Scientist: The target is a RidA family protein from Alphaproteobacteria, possibly just one domain of it: MTVHLSPYARNNEVVFTSGQGGFNEQGLIQGDIAEQTVRTLRCIEKLLAESDLTLADVGKTTVWLARAEDFAAFNSAYADVFGNHKPARTTVVSGLVVAGGLVEIEAIAWKHAVADAGTSKHG

The starting binder is a nanobody: QVQLQESGGGLEQPGGSLRLSCATSGVSELGLAVGWYRQAPGKQRELVATFRLATRKEYADFVEGRFTISRDNAKNTVYLQMNGLRPEDTAVYYCHAREYDSEDYKFENYWGQGTQVTVSS

Structure prediction before any mutation:
Amino acid sequence: MTVHLSPYARNNEVVFTSGQGGFNEQGLIQGDIAEQTVRTLRCIEKLLAESDLTLADVGKTTVWLARAEDFAAFNSAYADVFGNHKPARTTVVSGLVVAGGLVEIEAIAWKHAVADAGTSKHG
Amino acid sequence: QVQLQESGGGLEQPGGSLRLSCATSGVSELGLAVGWYRQAPGKQRELVATFRLATRKEYADFVEGRFTISRDNAKNTVYLQMNGLRPEDTAVYYCHAREYDSEDYKFENYWGQGTQVTVSS
């Protein structure tokens, strides 16, 4: 099926990803909410890398969960991936289009100012 | 199964440098982190530096820019370059990996056997 979207769009230094799901290497969504969350964030990481960004550059996520009871397990996996970096986040319950999907995430990311305008250590 | 083996520890003077190596095997696509923790005598194990997923590096605040984590994927090896060593860096340093085990529905931590770093006072 062909869909009318780009995996991400870039406006100067800001990258907007399309919503990503927990697709595995076979193009299927399988596994529980924790597995799907990890896979979804790996997809976002790969898309951001095409613009030389990492998950540390994510400023905002929007998260759609298929079921409210998955929130705690989703949140644990999400926190494990982001570590000490805490983007702004919206999390809601909604129907998802792809069969078997438990989570969908989109991200907005951008690079810091260069070293002489800001002082960040390599991360 | 994940296996981790550290090397490169030793005795050093304050201000000196060491490079730790961790040979990794068995890490899967559900791996969340690979990096370094340390444990001084009588203290709890604490994070030093880790990769989260493929590229994000996270450091503990006490590192203060002195240590750098890196990796060589061709050698399946993760490194910790330790510069500006201080006596309080004295500890056993452990390689660590964290993975989601989809068969047991839980997160697992894997540890190497540790390598001693001693910085004279």
């Amino acid at each position: 099926m062909t869909v009318h979207l780009s995996p991400y769009a870039r406006n100067n230094e800001v990258v907007f990803t399309s919503g990503q799901g927990g697709f595995n290497e076979q193009g299927l969504i399988q596994g529980d909410i924790a597995e799907q969350t990890v896979r979804t964030l790996r997809c976002i990481e790969k898309l951001l890398a095409e613009s030389d960004l990492t998950l540390a550059d994510v400023g905002k996520t929007t998260v759609w969960l298929a079921r409210a009871e998955d929130f705690a397990a989703f949140n644990s996996a999400y926190a494990d991936v982001f570590g000490n970096h805490k983007p702004a986040r919206t999390t809601v319950v909604s129907g998802l289009v792809v069969a078997g999907g438990l989570v969908e995430i989109e991200a907005i990311a951008w690079k810091h100012a260069v070293a002489d305008a800001g002082t960040s250590k390599h991360g | 199964q994940v296996q981790l083996q550290e090397s490169g520890g030793g005795l050093e003077q304050p201000g000196g440098s060491l490079r730790l190596s961790c040979a990794t095997s068995g890490v899967s696509e559900l791996g969340l982190a690979v990096g370094w923790y340390r444990q001084a005598p009588g203290k709890q194990r604490e994070l030093v530096a880790t990769f989260r997923l493929a590229t994000r590096k996270e450091y503990a605040d006490f590192v203060e820019g002195r240590f750098t984590i890196s990796r060589d994927n061709a050698k399946n090896t993760v490194y910790l370059q330790m510069n500006g060593l201080r006596p309080e860096d004295t500890a056993v340093y452990y390689c660590h990996a964290r993975e989601y085990d989809s068969e047991d529905y839980k997160f697992e931590n894997y540890w190497g056997q540790g390598t001693q770093v001693t910085v004279s006072s």

Numbering each chain sequentially, how does it sit?

Colleague: Every structure and outcome here is computed, and any verdict on binding reflects a predicted interface, not a measurement. The binder lies across the target's helices around Val38 and Val81. In CDR1, its Leu30 and Leu32 pack against them, while its backbone hydrogen-bonds to target Arg42. CDR2 runs from target Glu45 to the loop around Asn84. In CDR3, Arg98 forms a salt bridge with target Asp80, Tyr100 hydrogen-bonds to target Asp32, and Phe107 rests on target Ala77.

Scientist: What happens in a step that puts valine in place of the binder's Phe107?

Colleague: It comes out far behind the start in the prediction. The ring lies against target Ala77, whereas valine only grazes Asp80. It is probably too short to cover that surface.

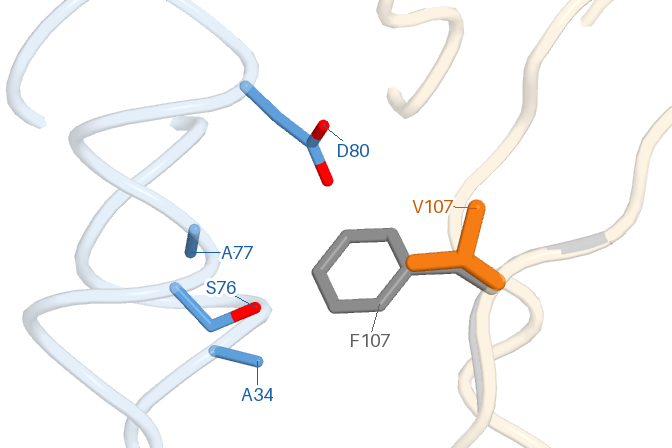
Valine in place of Phe107 near target Ala77 and Asp80, with the old side chain gray, the new one orange and target residues blue. These views use one predicted model apiece and draw its polar contacts as dashes; the text counts only contacts that most of the models share.

Scientist: And asparagine in place of Leu30, together with tryptophan in place of Tyr100?

Colleague: The pair falls far behind, with no reliable placement on the target. Leu30 packs against target Glu35 and Arg39, and Tyr100 against Asp32, Ala34 and Glu35. Asparagine is more polar and tryptophan lacks the hydrogen-bonding hydroxyl, but either replacement could be responsible.

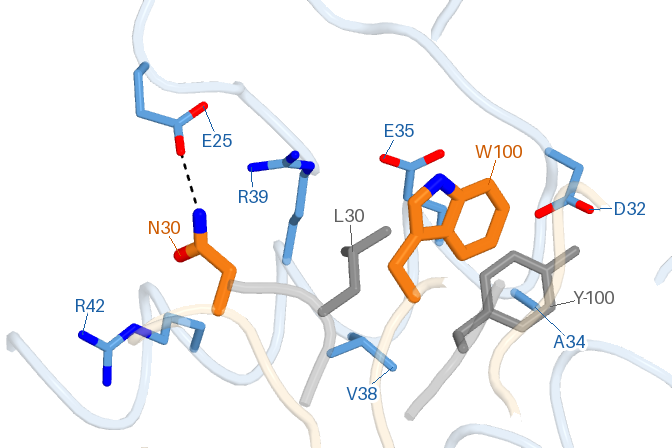
Asparagine in place of Leu30 and tryptophan in place of Tyr100, near target Asp32, Glu35 and Arg39.

Scientist: What about phenylalanine in place of Leu53?

Colleague: That also lands far behind in the prediction. Leucine nestles among target Leu41, Arg42, Glu45 and Val81, and the variant's position is uncertain. Both side chains are hydrophobic, so the ring's size or shape is the likely problem.

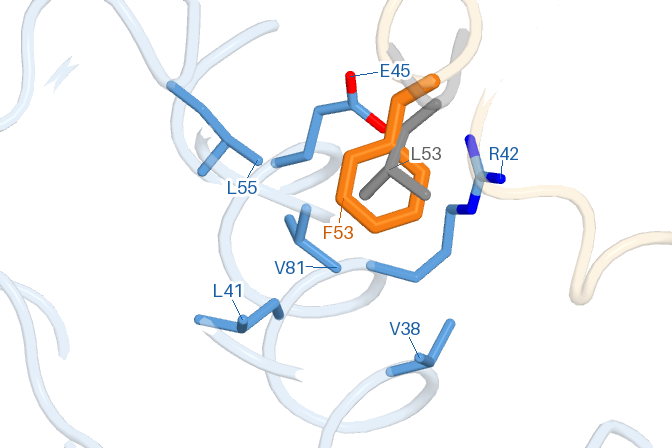
Phenylalanine in place of Leu53, among target Leu41, Arg42, Glu45 and Val81.

Scientist: Suppose we combine arginine in place of Leu32 with phenylalanine in place of Tyr105.

Colleague: The design comes out far behind, without a dependable binding mode. Leu32 sits against target Val38 and Asp80, while Tyr105 just brushes target Asp32. Crowding a long, charged side chain against valine seems the likelier cause, though this step cannot separate the replacements.

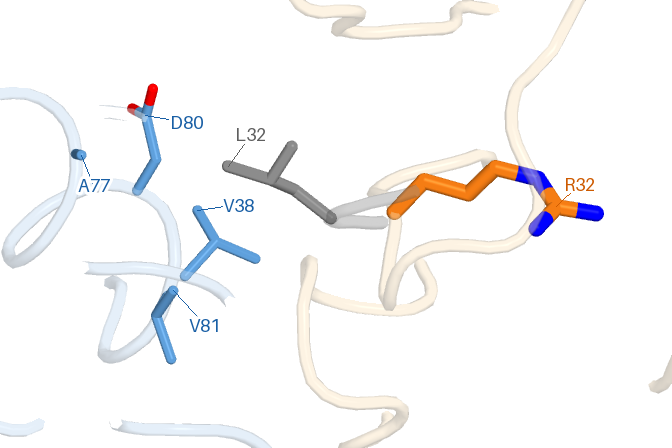
Arginine in place of Leu32, beside target Val38 and Asp80.

Scientist: How does serine in place of Glu58 fare?

Colleague: The prediction puts it far behind and cannot settle how it docks. Glutamate lies along target Gly83 and Asn84 and hydrogen-bonds to the Asn84 backbone. Serine presumably cannot reach that loop.

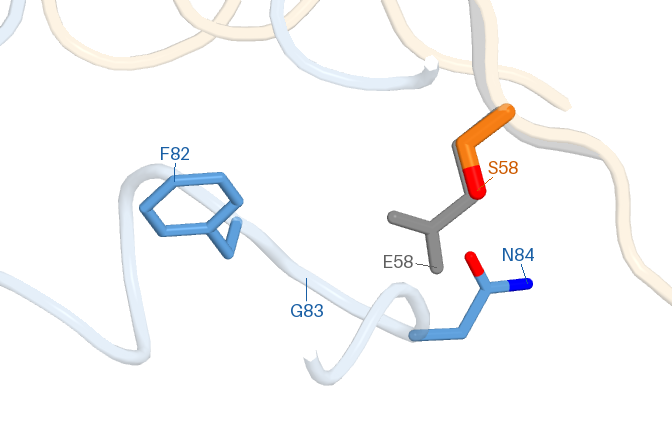
Serine in place of Glu58, laid onto the earlier design's pose near target Gly83 and Asn84.

Scientist: And valine in place of Arg52?

Colleague: Far behind, again with no trustworthy arrangement. Arginine packs against target Val81 and Gly83 and donates a hydrogen bond to the Asp80 backbone. Valine has neither that length nor a side-chain donor, which may explain the loss.

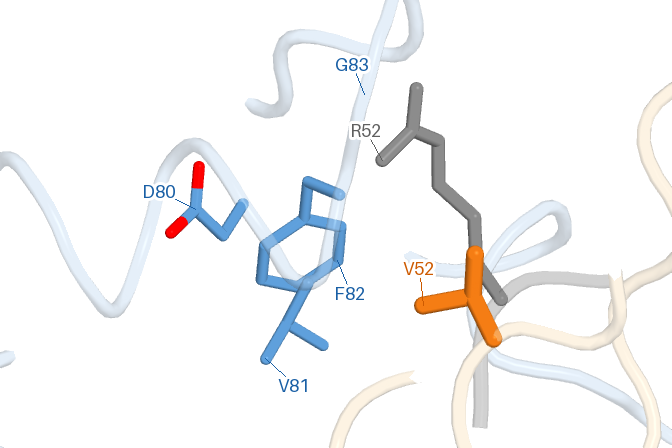
Valine in place of Arg52, near target Asp80, Val81 and Gly83.

Scientist: What does histidine in place of Lys57 do?

Colleague: It comes out behind, so the start remains the running best. Neither side chain holds a steady target contact. Elsewhere, binder Glu29 gains a salt bridge to target Lys46, and Phe107 reaches target Val38. However, Leu53 loses target Leu41, and the backbones of binder Ala54 and Thr55 lose their hydrogen bonds to target Glu45. The effect looks indirect, perhaps a shift in CDR2.

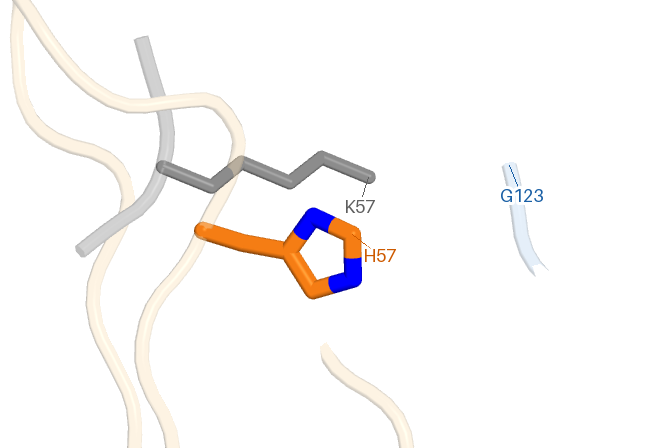
Histidine in place of Lys57, with target Gly123.

Scientist: Take glutamate in place of Asp104, along with histidine in place of Tyr105.

Colleague: This step comes out ahead in the prediction, and both replacements enter the running best. Histidine hydrogen-bonds to target Asp32, which tyrosine only skims. Neither acid at 104 has a lasting contact. The new bond might help, but the pair shares the credit.

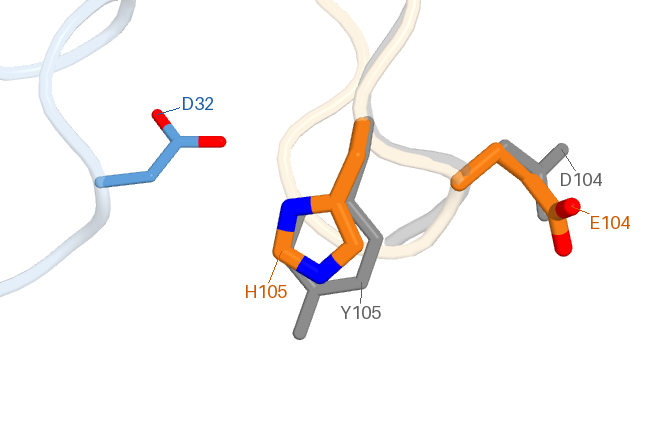
Glutamate in place of Asp104 and histidine in place of Tyr105, near target Asp32.

Scientist: On that design, what about aspartate in place of Glu29?

Colleague: It comes out level and is not kept. The shorter acid gives up both packing and a like-charge encounter with target Glu25, which may offset each other. The salt bridge to target Arg39 and the backbone bond to Arg42 persist.

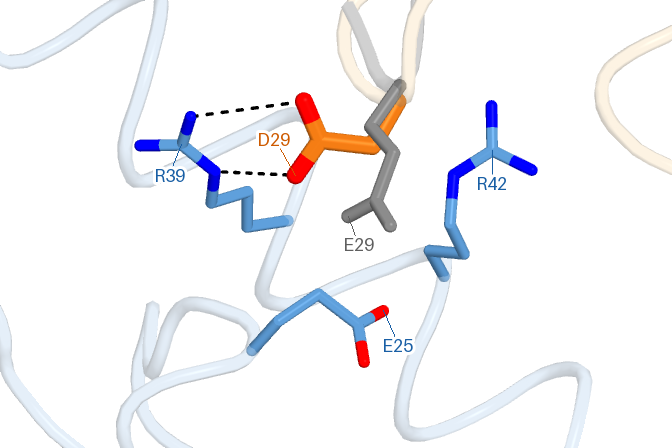
Aspartate in place of Glu29, near target Glu25, Arg39 and Arg42.

Scientist: And histidine in place of Phe107?

Colleague: It drops far behind the running best. Histidine still rests on target Ala77 and adds a hydrogen bond to Asp80, but binder Arg52 loses a salt bridge with that same aspartate. The polar ring may compete for it, or simply cover the surface less well than phenylalanine.

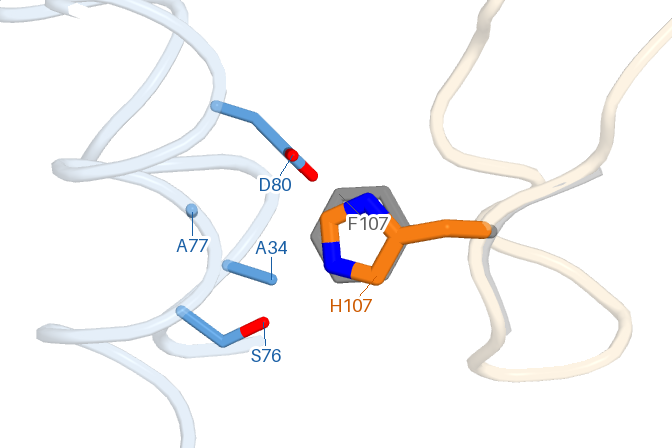
Histidine in place of Phe107, beside target Ala77 and Asp80.

Scientist: What comes of isoleucine in place of Leu32?

Colleague: The prediction puts it ahead, making it the running best. Isoleucine keeps leucine's contacts with target Val38 and Asp80 and adds Val81, while binder Phe107 now reaches Val38 too. Moving the side chain's branch seems to tighten this hydrophobic cluster.

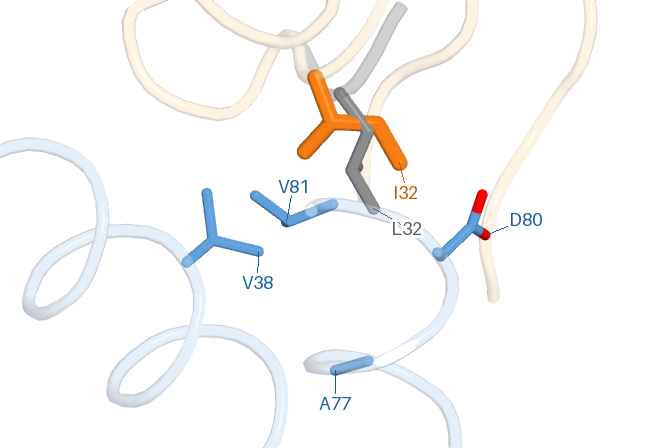
Isoleucine in place of Leu32, against target Val38, Asp80 and Val81.

Scientist: With isoleucine there, how does aspartate in place of Glu29 do?

Colleague: Level again, so glutamate stays. Aspartate trades packing against target Glu25 for a salt bridge to Arg39, while remaining near Glu25's negative charge. Both acids make the backbone bond to target Arg42, which may matter more than their length.

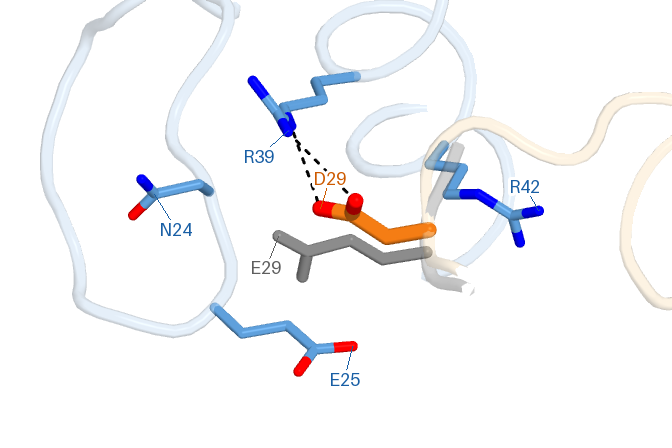
Aspartate in place of Glu29, with target Asn24, Glu25, Arg39 and Arg42.

Scientist: What if we put tyrosine back in place of His105?

Colleague: The two come out about even, and histidine stays. The hydrogen bond to target Asp32 gives way to a glancing touch, so that bond appears dispensable here. The contacts therefore leave the earlier gain at 104 and 105 unexplained.

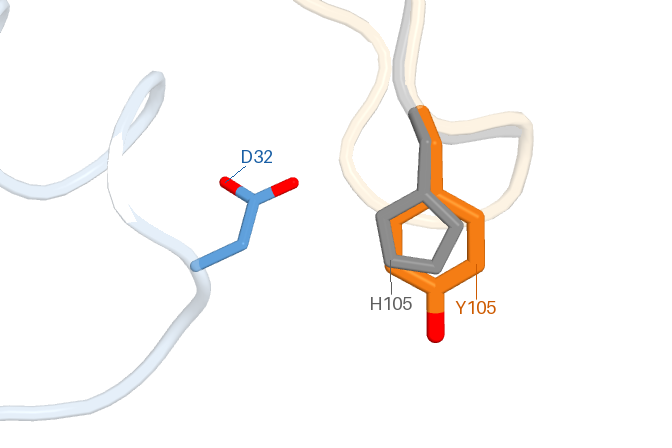
Tyrosine in place of His105, near target Asp32.

Scientist: How about histidine in place of Arg56?

Colleague: It ties in the prediction and is not carried forward. Histidine keeps the packing against target Ala56 but loses arginine's hydrogen bonds to Asn84 and the Phe82 backbone. Those bonds apparently add little overall, perhaps because water can satisfy the same groups.

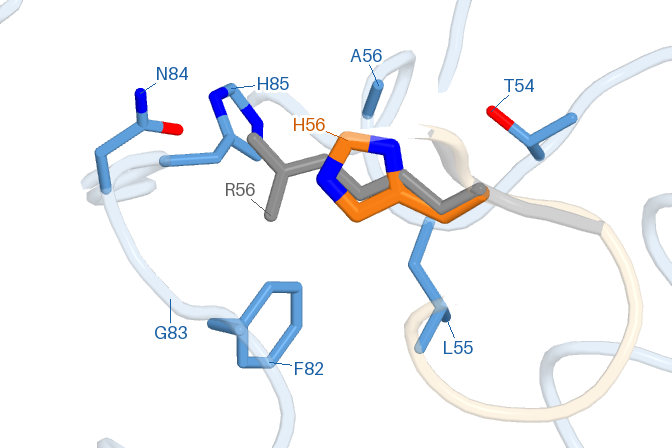
Histidine in place of Arg56, near target Ala56, Phe82 and Asn84.

Scientist: And methionine in place of Arg56?

Colleague: That comes out ahead and becomes the running best. Methionine also gives up those hydrogen bonds, but packs against target Leu55 and Phe82 as well as Ala56. Binder Glu58 gains a hydrogen bond to target Asn84. A flexible, nonpolar chain seems to suit this hydrophobic patch.

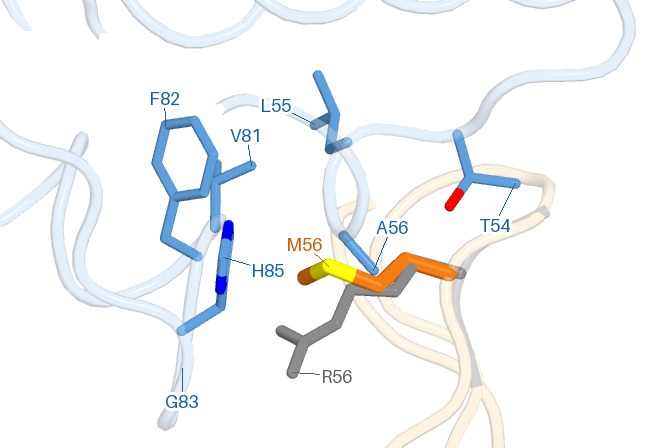
Methionine in place of Arg56, against target Leu55, Ala56 and Phe82.

Scientist: What about leucine in place of both Arg52 and Phe107?

Colleague: This step finishes far behind. Leu52 keeps target Val81 but loses Gly83 and the bond to the Asp80 backbone. Leu107 leaves target Val38 and Ala77, making only faint contact with Ser76 and Asp80. Both losses could contribute, since single replacements at each position also fall far behind.

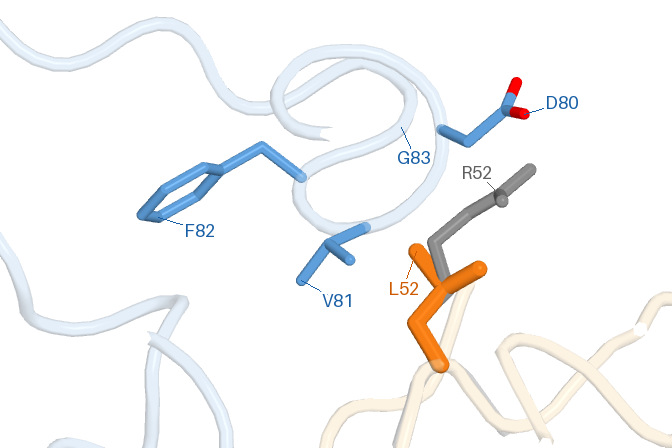
Leucine in place of Arg52, near target Asp80, Val81 and Gly83.

Scientist: And valine in place of Met56?

Colleague: Valine comes out behind in the prediction, so methionine stays. It still packs against target Leu55 and Ala56 but misses Phe82. Being hydrophobic is apparently not enough without the reach.

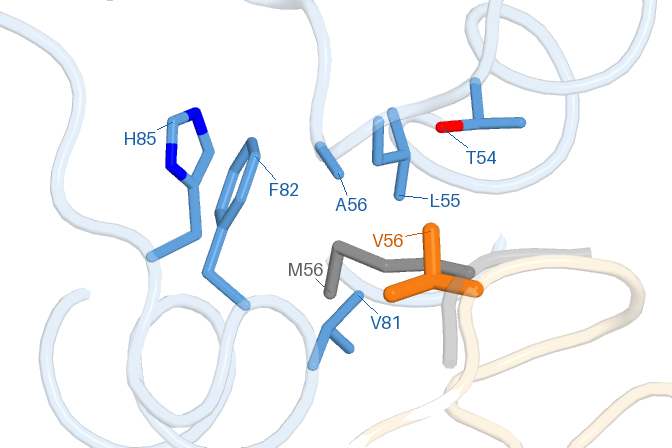
Valine in place of Met56, near target Leu55, Ala56 and Phe82.

Scientist: Which design is best overall?

Colleague: The one carrying Ile32, Met56, Glu104 and His105. It comes out far ahead of the start, with a confidently predicted interface. Its sequence is: QVQLQESGGGLEQPGGSLRLSCATSGVSELGIAVGWYRQAPGKQRELVATFRLATMKEYADFVEGRFTISRDNAKNTVYLQMNGLRPEDTAVYYCHAREYDSEEHKFENYWGQGTQVTVSS

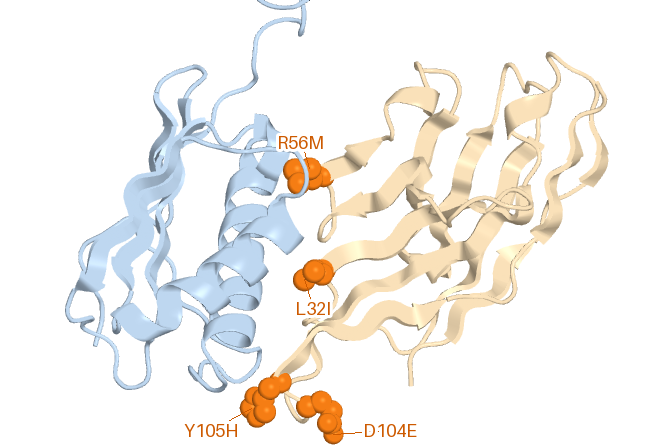
The whole final complex, with the target pale blue, the binder pale orange and side chains that differ from the start as orange spheres.

Scientist: So what does this target want from a binder?

Colleague: The predictions favor closely fitted hydrophobic side chains: isoleucine at 32 against target Val38 and Val81, leucine at 53 beside target Leu41, methionine at 56 reaching target Phe82, and phenylalanine at 107 over target Ala77. Around these, they favor long polar side chains, with Arg52 bonding to the target's Asp80 backbone and Glu58 to its Asn84.

Binder Leu30, Arg98 and Tyr100 also carry the modelled interface, as do the bonds from binder Ala54 and Thr55 to target Glu45, though none is tested alone. Position 29 accepts either acid, and 105 takes histidine or tyrosine.

The predictions argue against shortening 52, 58 or 107, and against phenylalanine at 53, valine at 56 or histidine at 107. They also disfavor histidine at 57, even though that position has no steady hold on the target.